The target was dethiobiotin synthetase from Cyanobacteriota, with the sequence: MDYKTARSFLIHQGTSSDSNTDAFLMRLKQRKPPIPGQVTTILLALKVVFEGLRTASALDRELVYSLYLLSFEGRQHFEAGIQAGVDWPPLLKEDLKRISRAVKSIFAGVWHSD

The starting design was an 84-residue minibinder: NSNMSIAELAAALEEALEWLRENQPEAAKVLESRMARGMNMAIIEFGQKLLRLLERLFNTDDPEERADYRRQIDKLAKYYKAFL

In silico complex, binder last:
Amino acid sequence: MDYKTARSFLIHQGTSSDSNTDAFLMRLKQRKPPIPGQVTTILLALKVVFEGLRTASALDRELVYSLYLLSFEGRQHFEAGIQAGVDWPPLLKEDLKRISRAVKSIFAGVWHSD
Amino acid sequence: NSNMSIAELAAALEEALEWLRENQPEAAKVLESRMARGMNMAIIEFGQKLLRLLERLFNTDDPEERADYRRQIDKLAKYYKAFL
């Protein structure tokens, strides 16, 4: 996966548009579990973006916004689902923590694997 | 454990299958079905999560914790089976 593909994928997955009902964020908002393999692909794309930006002093606004939505709103939708009685797949909470840690690593310029 | 090569992951899953066939047969069936399709992103994700839950199960002697990890393994398998 190259940087351009990873960037486009992350922007897609972080969309809250009704026209993209299978995007990761949209699925959690609709109280649906992620598609199998979707989280792992997101984490791979986050690593590719981190490596592509390691020496950069600036981030593009569209990517930054999507990373914010994936990290922050993803957790909010998960918690809202818990309150509504949604039976989320095992380890989804840990998946969201891993996504947030990867987004933090991109902003900090240092990869935090744990 | 989280940085296994695909070959290392496949070998660990083959070892886990021996235990799963005797102890978690529904999870074993799902894993076998997915492995027959080749290593794609969904099977890599399922395999890594399954090995993580198994590690936790093997590292506790608390019967309530063991029962909970067994329930999580069954639920994980159902989630990935529904993708079939």

All structures and outcomes described here were computed, and none was measured by experiment.

With Asn1→Ser, Ala10→Lys and Lys49→His, the binder was predicted to bind the target more avidly than the starting design. Lys49, on the binder's third helix, had rested against target Leu91 and formed a salt bridge with target Asp95. Histidine kept the packing and met the carboxylate with a hydrogen bond, a dual role suited to its flat, polar ring. Ser1 only grazed target Asp114, position 10 had no lasting contact, and binder Met41 lost its packing against target Gly37. No single mutation could be credited, and all three were carried forward in the running best.

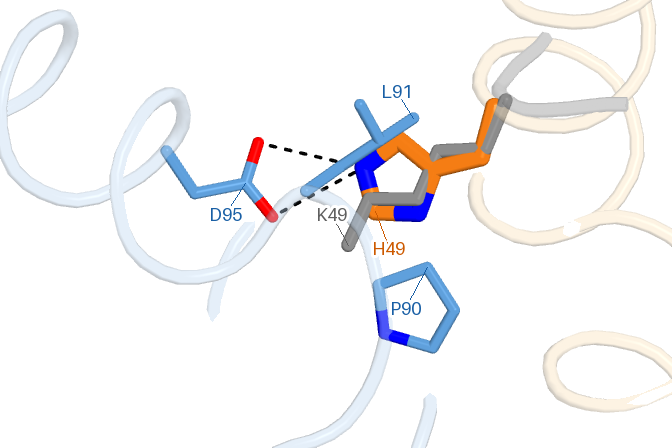
Binder Lys49→His beside target Pro90, Leu91 and Asp95, with the old side chain in gray, the new one in orange and target residues in blue. These views use one predicted model apiece and draw its polar contacts as dashes; the text counts only contacts that most of the models share.

Ala27→Val, on the binder's second helix, was evaluated for its effect on binding, and the prediction was favorable. Neither side chain made a persistent contact with the target, and binder Glu45 lost a hydrogen bond to the backbone of target Val39, so the contacts did not explain the gain. The larger side chain may have altered packing within the binder. Val27 joined the running best.

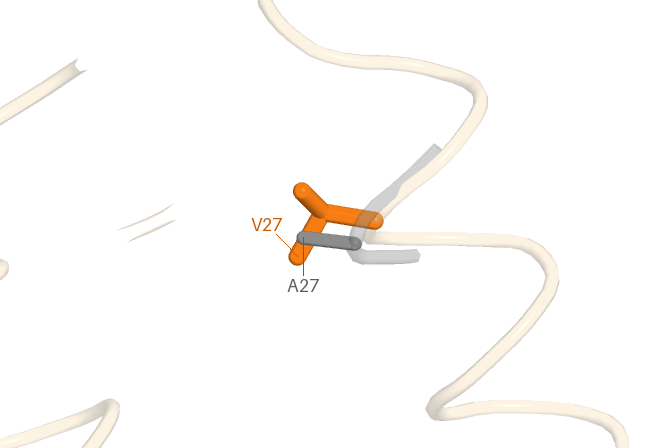
Binder Ala27→Val, with no target residue near enough to be drawn.

The computed effect of Glu45→Tyr and Lys75→His was to leave target engagement comparable to the running best. Glu45, on the binder's third helix, had lain against target Gly37 and Thr40 and hydrogen-bonded to the Gly37 backbone; tyrosine leaned on target Val39 instead. On the fourth helix, His75 packed against target Asp87 and Pro90 but gave up lysine's salt bridge to Asp87 and its hydrogen bond to the backbone of target Trp88. New packing, including that of binder His49 against target Asp95, may have offset the lost polar bonds. Neither mutation was kept.

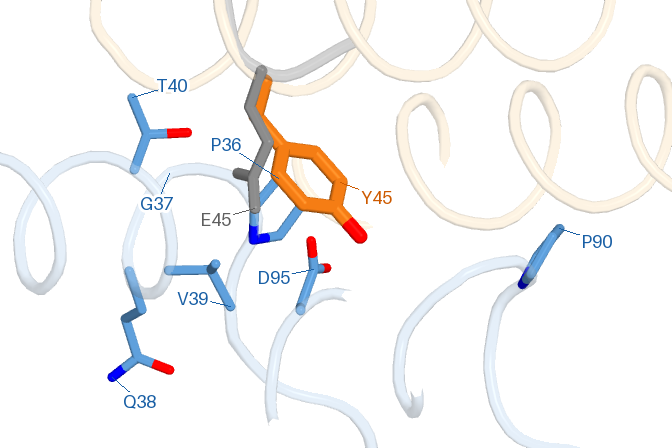
Binder Glu45→Tyr among target residues including Gly37, Val39, Thr40 and Asp95.

Predicted binding strength for the variant with Glu45→Tyr, His49→Ala and Arg56→Asn was far lower than for the running best. Tyr45 touched target Val39 and Asp95 and hydrogen-bonded to the latter. Ala49, however, scarcely reached target Leu91 and could not bond to Asp95, while Asn56 lost arginine's salt bridge to target Glu94. Since Tyr45 had been tolerated in the preceding variant, the losses at binder positions 49 and 56, separately or together, were the likelier cause. The variant was set aside.

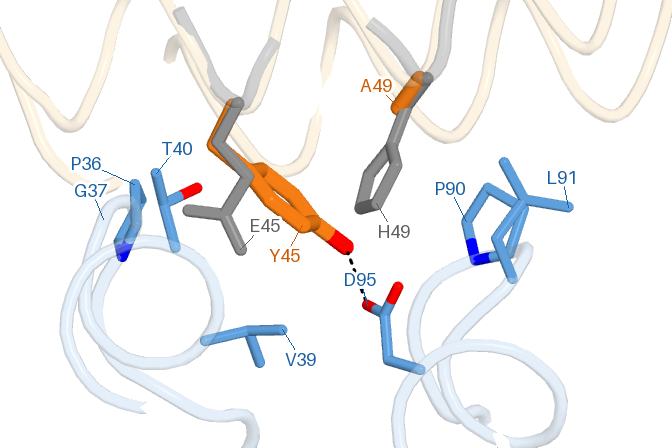
Binder Glu45→Tyr and His49→Ala near target Val39, Thr40, Leu91 and Asp95.

Binding was next modelled for Glu45→Leu with Arg52→Ile, and the result was a large loss relative to the running best. Leu45 settled against target Val39, with no polar group to bond to the Gly37 backbone. Ile52, also on the third helix, preserved contact with target Leu91 and removed a positive charge from beside target Arg98. Neither that relief nor new contacts between binder Met41 and target Thr40 appeared to compensate. The costs of the two mutations could not be separated, and both were dropped.

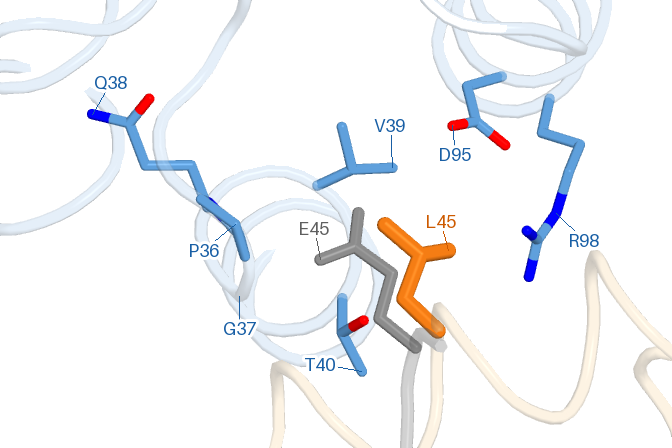
Binder Glu45→Leu near target Gly37, Val39, Thr40 and Asp95.

With Glu45→Ala and Leu76→Tyr, the binder was expected to bind far less avidly, and the running best stood. The variant could not be placed reliably on the target, so its contacts were unknown. Alanine lacked the carboxylate that had engaged the backbone of target Gly37, and tyrosine may have been too bulky where Leu76, on the binder's fourth helix, had met target Pro90.

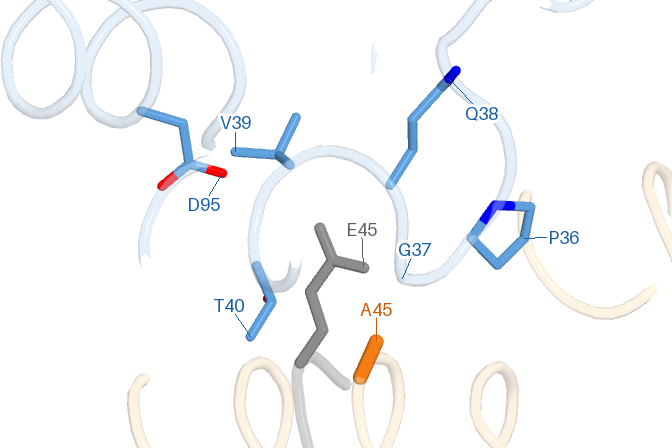
Binder Glu45→Ala beside the target stretch from Pro36 to Thr40.

His49→Lys and Arg52→Glu were evaluated together, and the computed verdict on binding was neutral. Both new side chains lay against target Leu91. Lys49 restored the salt bridge to target Asp95, and Glu52 turned a pairing of like charges with target Arg98 into another salt bridge. Better charge matching thus brought no evident benefit, perhaps because surface ion pairs recover little more than the cost of displacing their water. The result also cautioned against crediting His49 for the first gain. The running best was unchanged.

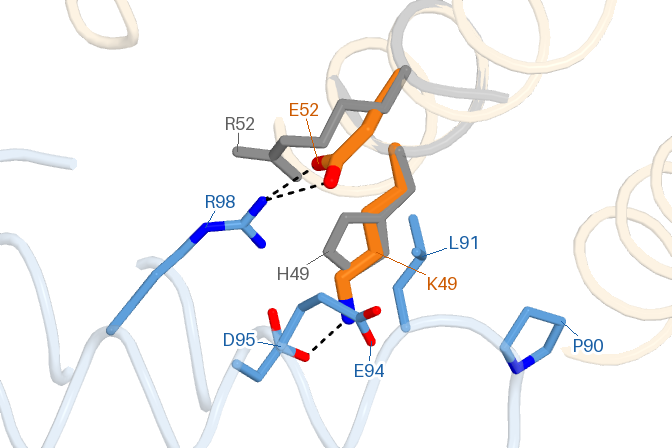
Binder His49→Lys and Arg52→Glu facing target Leu91, Glu94, Asp95 and Arg98.

Modelled target engagement after Glu55→Asp was comparable to that of the running best. Although this position lay on the binder's third helix, neither acid held a contact with the target, and shortening the side chain conserved its charge. Binder Glu45 no longer sat close to the like charge of target Asp95, without apparent reward. The mutation was not retained.

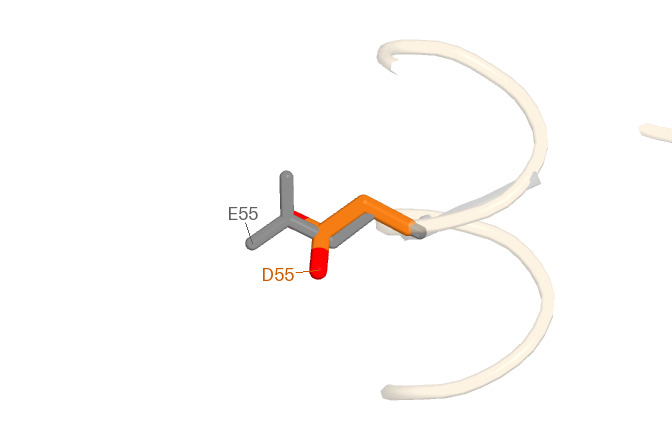
Binder Glu55→Asp, with no target residue within drawing range.

For the Glu45→Gly variant, predicted binding strength was lower than for the running best. Glycine only brushed target Thr40, giving up glutamate's packing against Gly37 and Thr40 and its hydrogen bond to the target backbone. Made alone, this mutation indicated that the side chain at position 45 contributed, although glycine's tendency to loosen a helix may have added to the loss. Glu45 stayed.

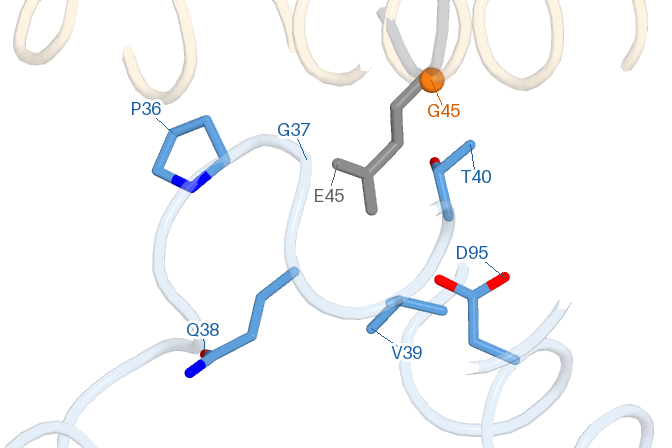
Binder Glu45→Gly near target Pro36, Gly37, Val39 and Thr40.

When binding was computed for Arg52→Gln with Leu76→Arg, the result was a large loss, and the pair was discarded. No dependable bound arrangement emerged. Binder Arg52 had touched target Leu91 but had already been exchanged for glutamate without harm, alongside Lys49. Suspicion therefore fell more on Arg76, which put a long, charged side chain where leucine had covered the nonpolar ring of target Pro90.

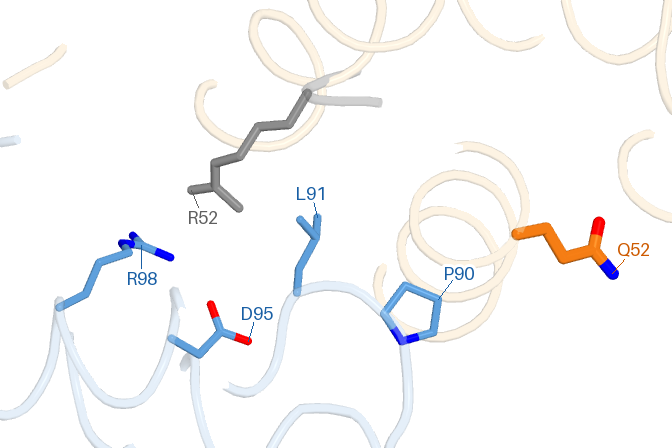
Binder Arg52→Gln, superimposed on the earlier design's pose, near target Pro90, Leu91, Asp95 and Arg98.

With Glu45→Ile and Tyr79→Leu, the binder was predicted to hold the target much less avidly, and neither mutation was adopted. Its position on the target became uncertain. Tyr79, on the binder's fourth helix, had nestled among target Pro33, Pro36 and Pro89 while hydrogen-bonding to the backbone of Pro34. Aromatic faces pair well with proline rings, and leucine offered neither a ring nor a hydroxyl. Isoleucine also removed the polar group at position 45, so both changes may have contributed.

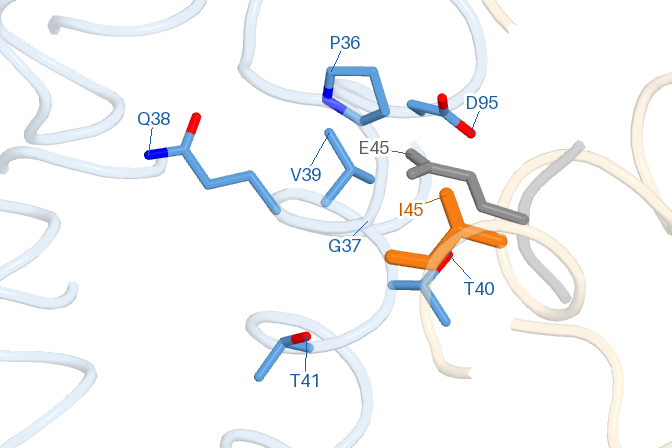
Binder Glu45→Ile, overlaid on the earlier design's pose, beside target Pro36 through Thr41.

Gln24→Met and Ser33→Ala were assessed for their effect on binding, and the prediction was favorable. Position 24 lay in a binder loop and position 33 on the second helix, and neither engaged the target steadily before or after. Binder Glu45 regained its hydrogen bond to the backbone of target Val39 and moved clear of target Asp95, but the same shifts had accompanied the neutral Lys49 and Glu52 variant. An internal effect, such as alanine's preference for helices, was plausible but unproven. Both mutations entered the running best.

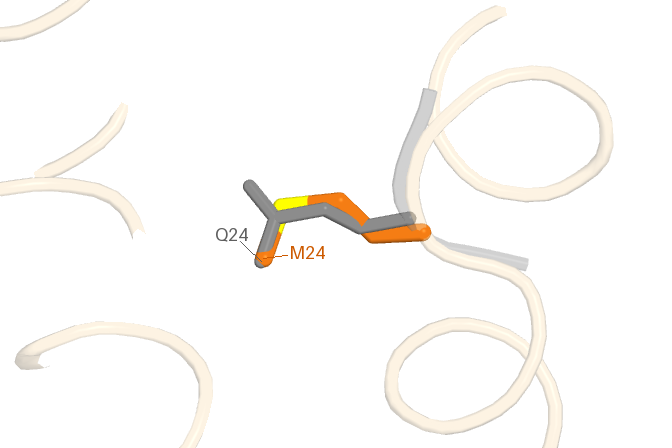
Binder Gln24→Met, with no target residue close enough to appear.

The modelled effect of Glu45→Thr and Phe83→Ile on target engagement was a sharp reduction. In the running best, Glu45 hydrogen-bonded to the backbone of target Gly37, Val39 and Thr40, as well as to the Thr40 side chain. A carboxylate suits such a site, where backbone amides lie exposed at the start of a helix, and threonine kept only the side-chain bond. On the fourth helix, Ile83 touched target Pro36 as phenylalanine had, but binder Tyr79 lost its contact with that proline. Either disturbance could have mattered, and the variant was rejected.

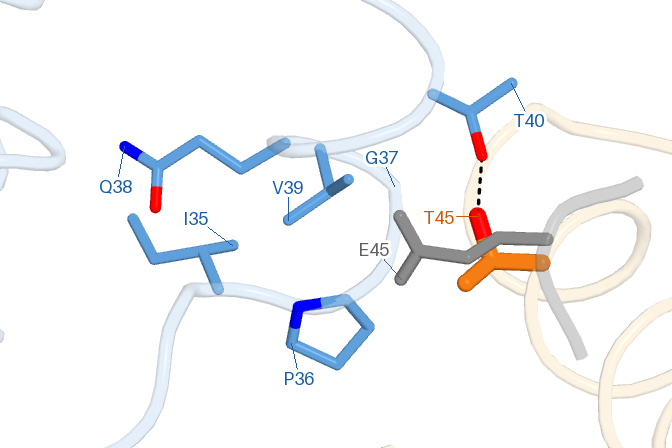
Binder Glu45→Thr alongside target Ile35 through Thr40.

Computed binding strength for the Ala7→Pro variant was level with the running best. Neither residue had a stable contact with the target. Proline often disrupts helices, but this site lay near the beginning of the binder's first helix, where it is more easily accommodated. Ala7 was retained.

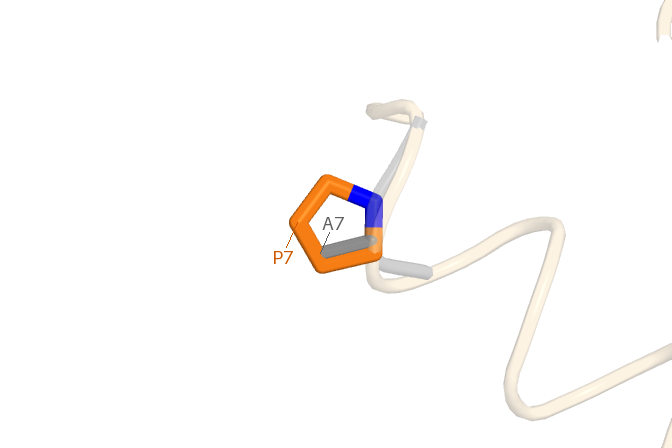
Binder Ala7→Pro, with no target residue nearby to draw.

Binding was examined for Ala42→Leu with Tyr80→Leu, and the prediction was a heavy loss relative to the running best. No trustworthy complex was obtained. Binder Ala42 and Tyr80 had both pressed against target Pro36, from the third and fourth helices respectively. Leucine may have crowded the proline at the first site or replaced the aromatic face poorly at the second. Neither mutation went forward.

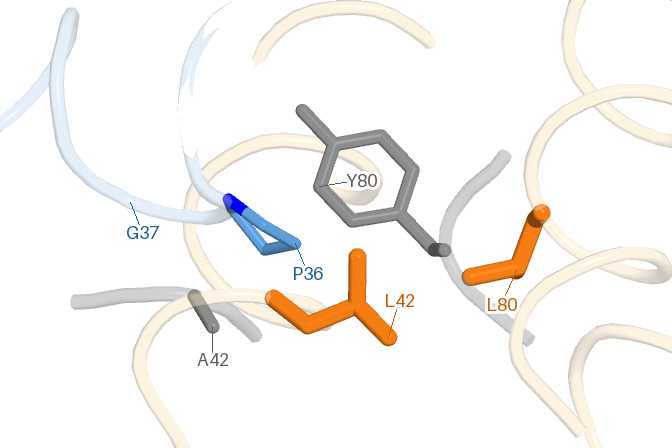
Binder Ala42→Leu and Tyr80→Leu beside target Pro36 and Gly37.

With Arg34→Trp, Met41→Ser and Arg56→Ile, the binder was expected to bind much as before. Trp34 lost a glancing contact with target Pro36. Met41 had spread across target Gly37, Thr40, Thr41 and Leu44, a patch that serine merely skimmed, and Ile56 abandoned the salt bridge to target Glu94. These contacts seemed dispensable, although new packing of binder Arg52 against target Leu91 may have compensated. In hindsight, His49→Ala became a stronger suspect than Arg56→Asn in the variant that combined them. The running best remained in place.

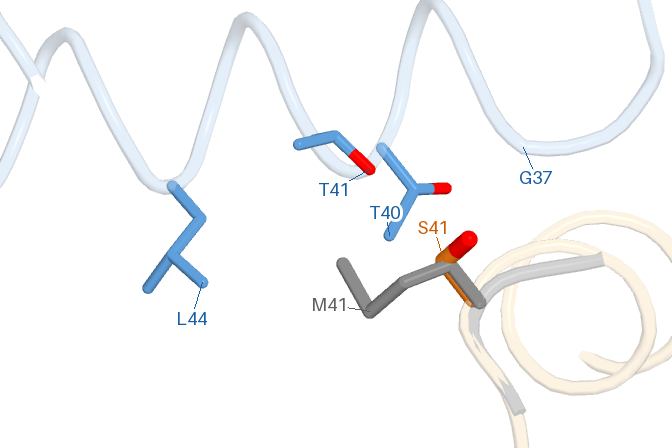
Binder Met41→Ser opposite target Gly37, Thr40, Thr41 and Leu44.

Met41→Asn, Leu76→Phe and Tyr79→Glu were evaluated as a set, and the predicted effect on binding was strongly unfavorable. The variant had no well-defined placement and was not kept. Since position 41 had just tolerated serine, the fourth-helix mutations were the more probable cause. Glutamate put a charge where binder Tyr79 had lain among the target's prolines, and phenylalanine may have fitted target Pro90 less well than leucine.

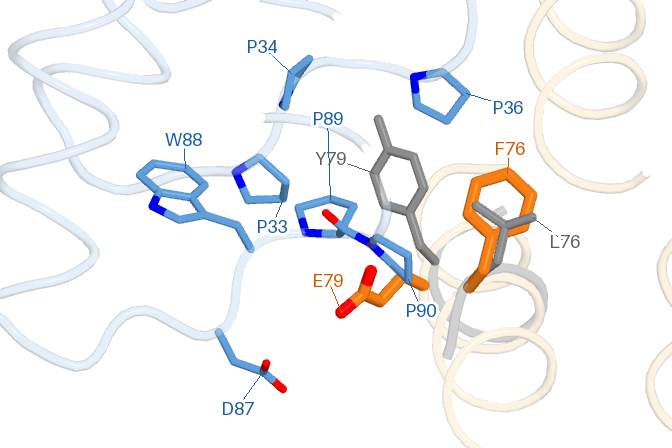
Binder Tyr79→Glu and Leu76→Phe, placed on the earlier design's pose, near target Pro33, Pro36, Pro89 and Pro90.

Lys75→Gln left computed target engagement comparable to the running best. Glutamine stayed against target Pro90 and replaced the salt bridge to target Asp87 with a hydrogen bond, while the bond to the backbone of target Trp88 disappeared. As with histidine earlier, a full positive charge seemed unnecessary here. Lys75 was nevertheless kept.

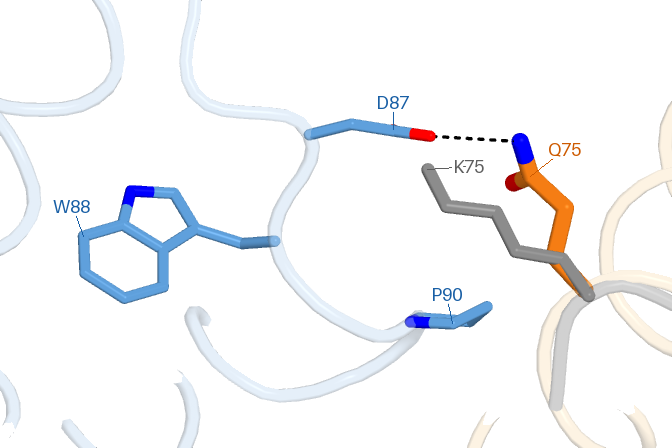
Binder Lys75→Gln next to target Asp87, Trp88 and Pro90.

Predicted binding strength for His49→Pro with Lys75→Asn was far below that of the running best, and the pair was not adopted. The binder could not be located on the target with confidence. Proline probably distorted the third helix, besides removing the side chain that had met target Leu91 and Asp95. Position 75 had accepted other polar residues, although the shorter asparagine might have failed to reach target Asp87 and Pro90.

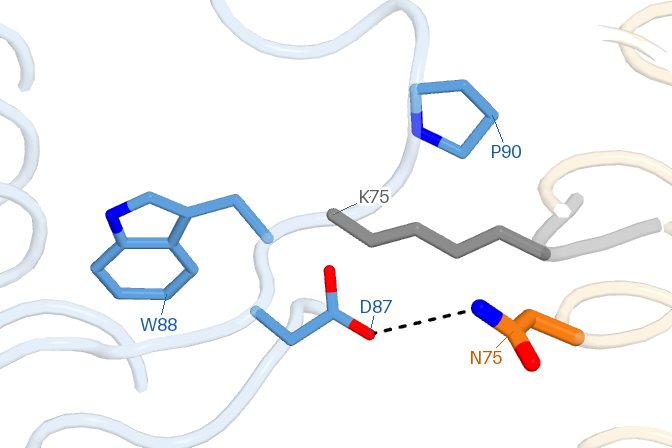
Binder Lys75→Asn near target Asp87, Trp88 and Pro90.

The best design overall carried Asn1→Ser, Ala10→Lys, Gln24→Met, Ala27→Val, Ser33→Ala and Lys49→His. It was predicted to bind far better than the starting design, with a confidently modelled interface, and its sequence was: SSNMSIAELKAALEEALEWLRENMPEVAKVLEARMARGMNMAIIEFGQHLLRLLERLFNTDDPEERADYRRQIDKLAKYYKAFL

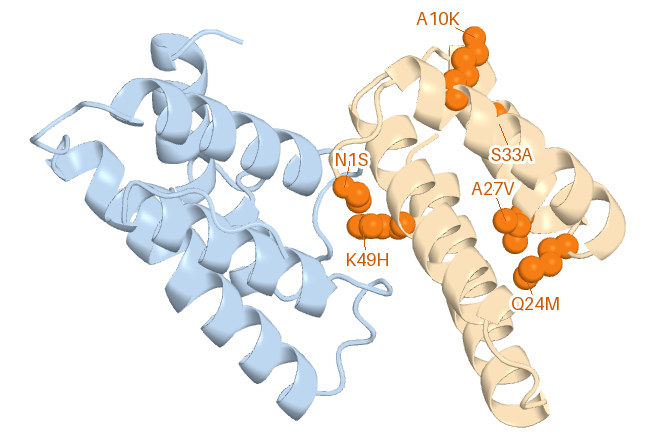
The whole final complex, with the target in pale blue, the binder in pale orange and side chains that differ from the start as orange spheres.

Against this target, the predictions favored a binder whose helices covered two proline-rich loops. Binder Tyr79 supplied an aromatic ring and a hydroxyl to the proline cluster, the small Ala42 and aromatic Tyr80 and Phe83 surrounded target Pro36, and Leu76 met target Pro90. Every variant that altered this group fared far worse, though always with more than one mutation present. At binder position 45, the predictions favored glutamate, which bonded to the target backbone from Gly37 to Thr40; tyrosine was tolerated in one combination. At position 49 they favored histidine or lysine, each able to lie against target Leu91 while bonding to Asp95.

Charge pairing at binder positions 52, 56 and 75 appeared less important, as did a large side chain at 41, and some gains came from small or nonpolar substitutions outside the contact surface. The predictions argued against glycine at 45 and, less directly, against aliphatic residues or threonine there, alanine or proline at 49, aromatic or charged replacements for Leu76, and removal of the aromatic rings that faced the target's prolines.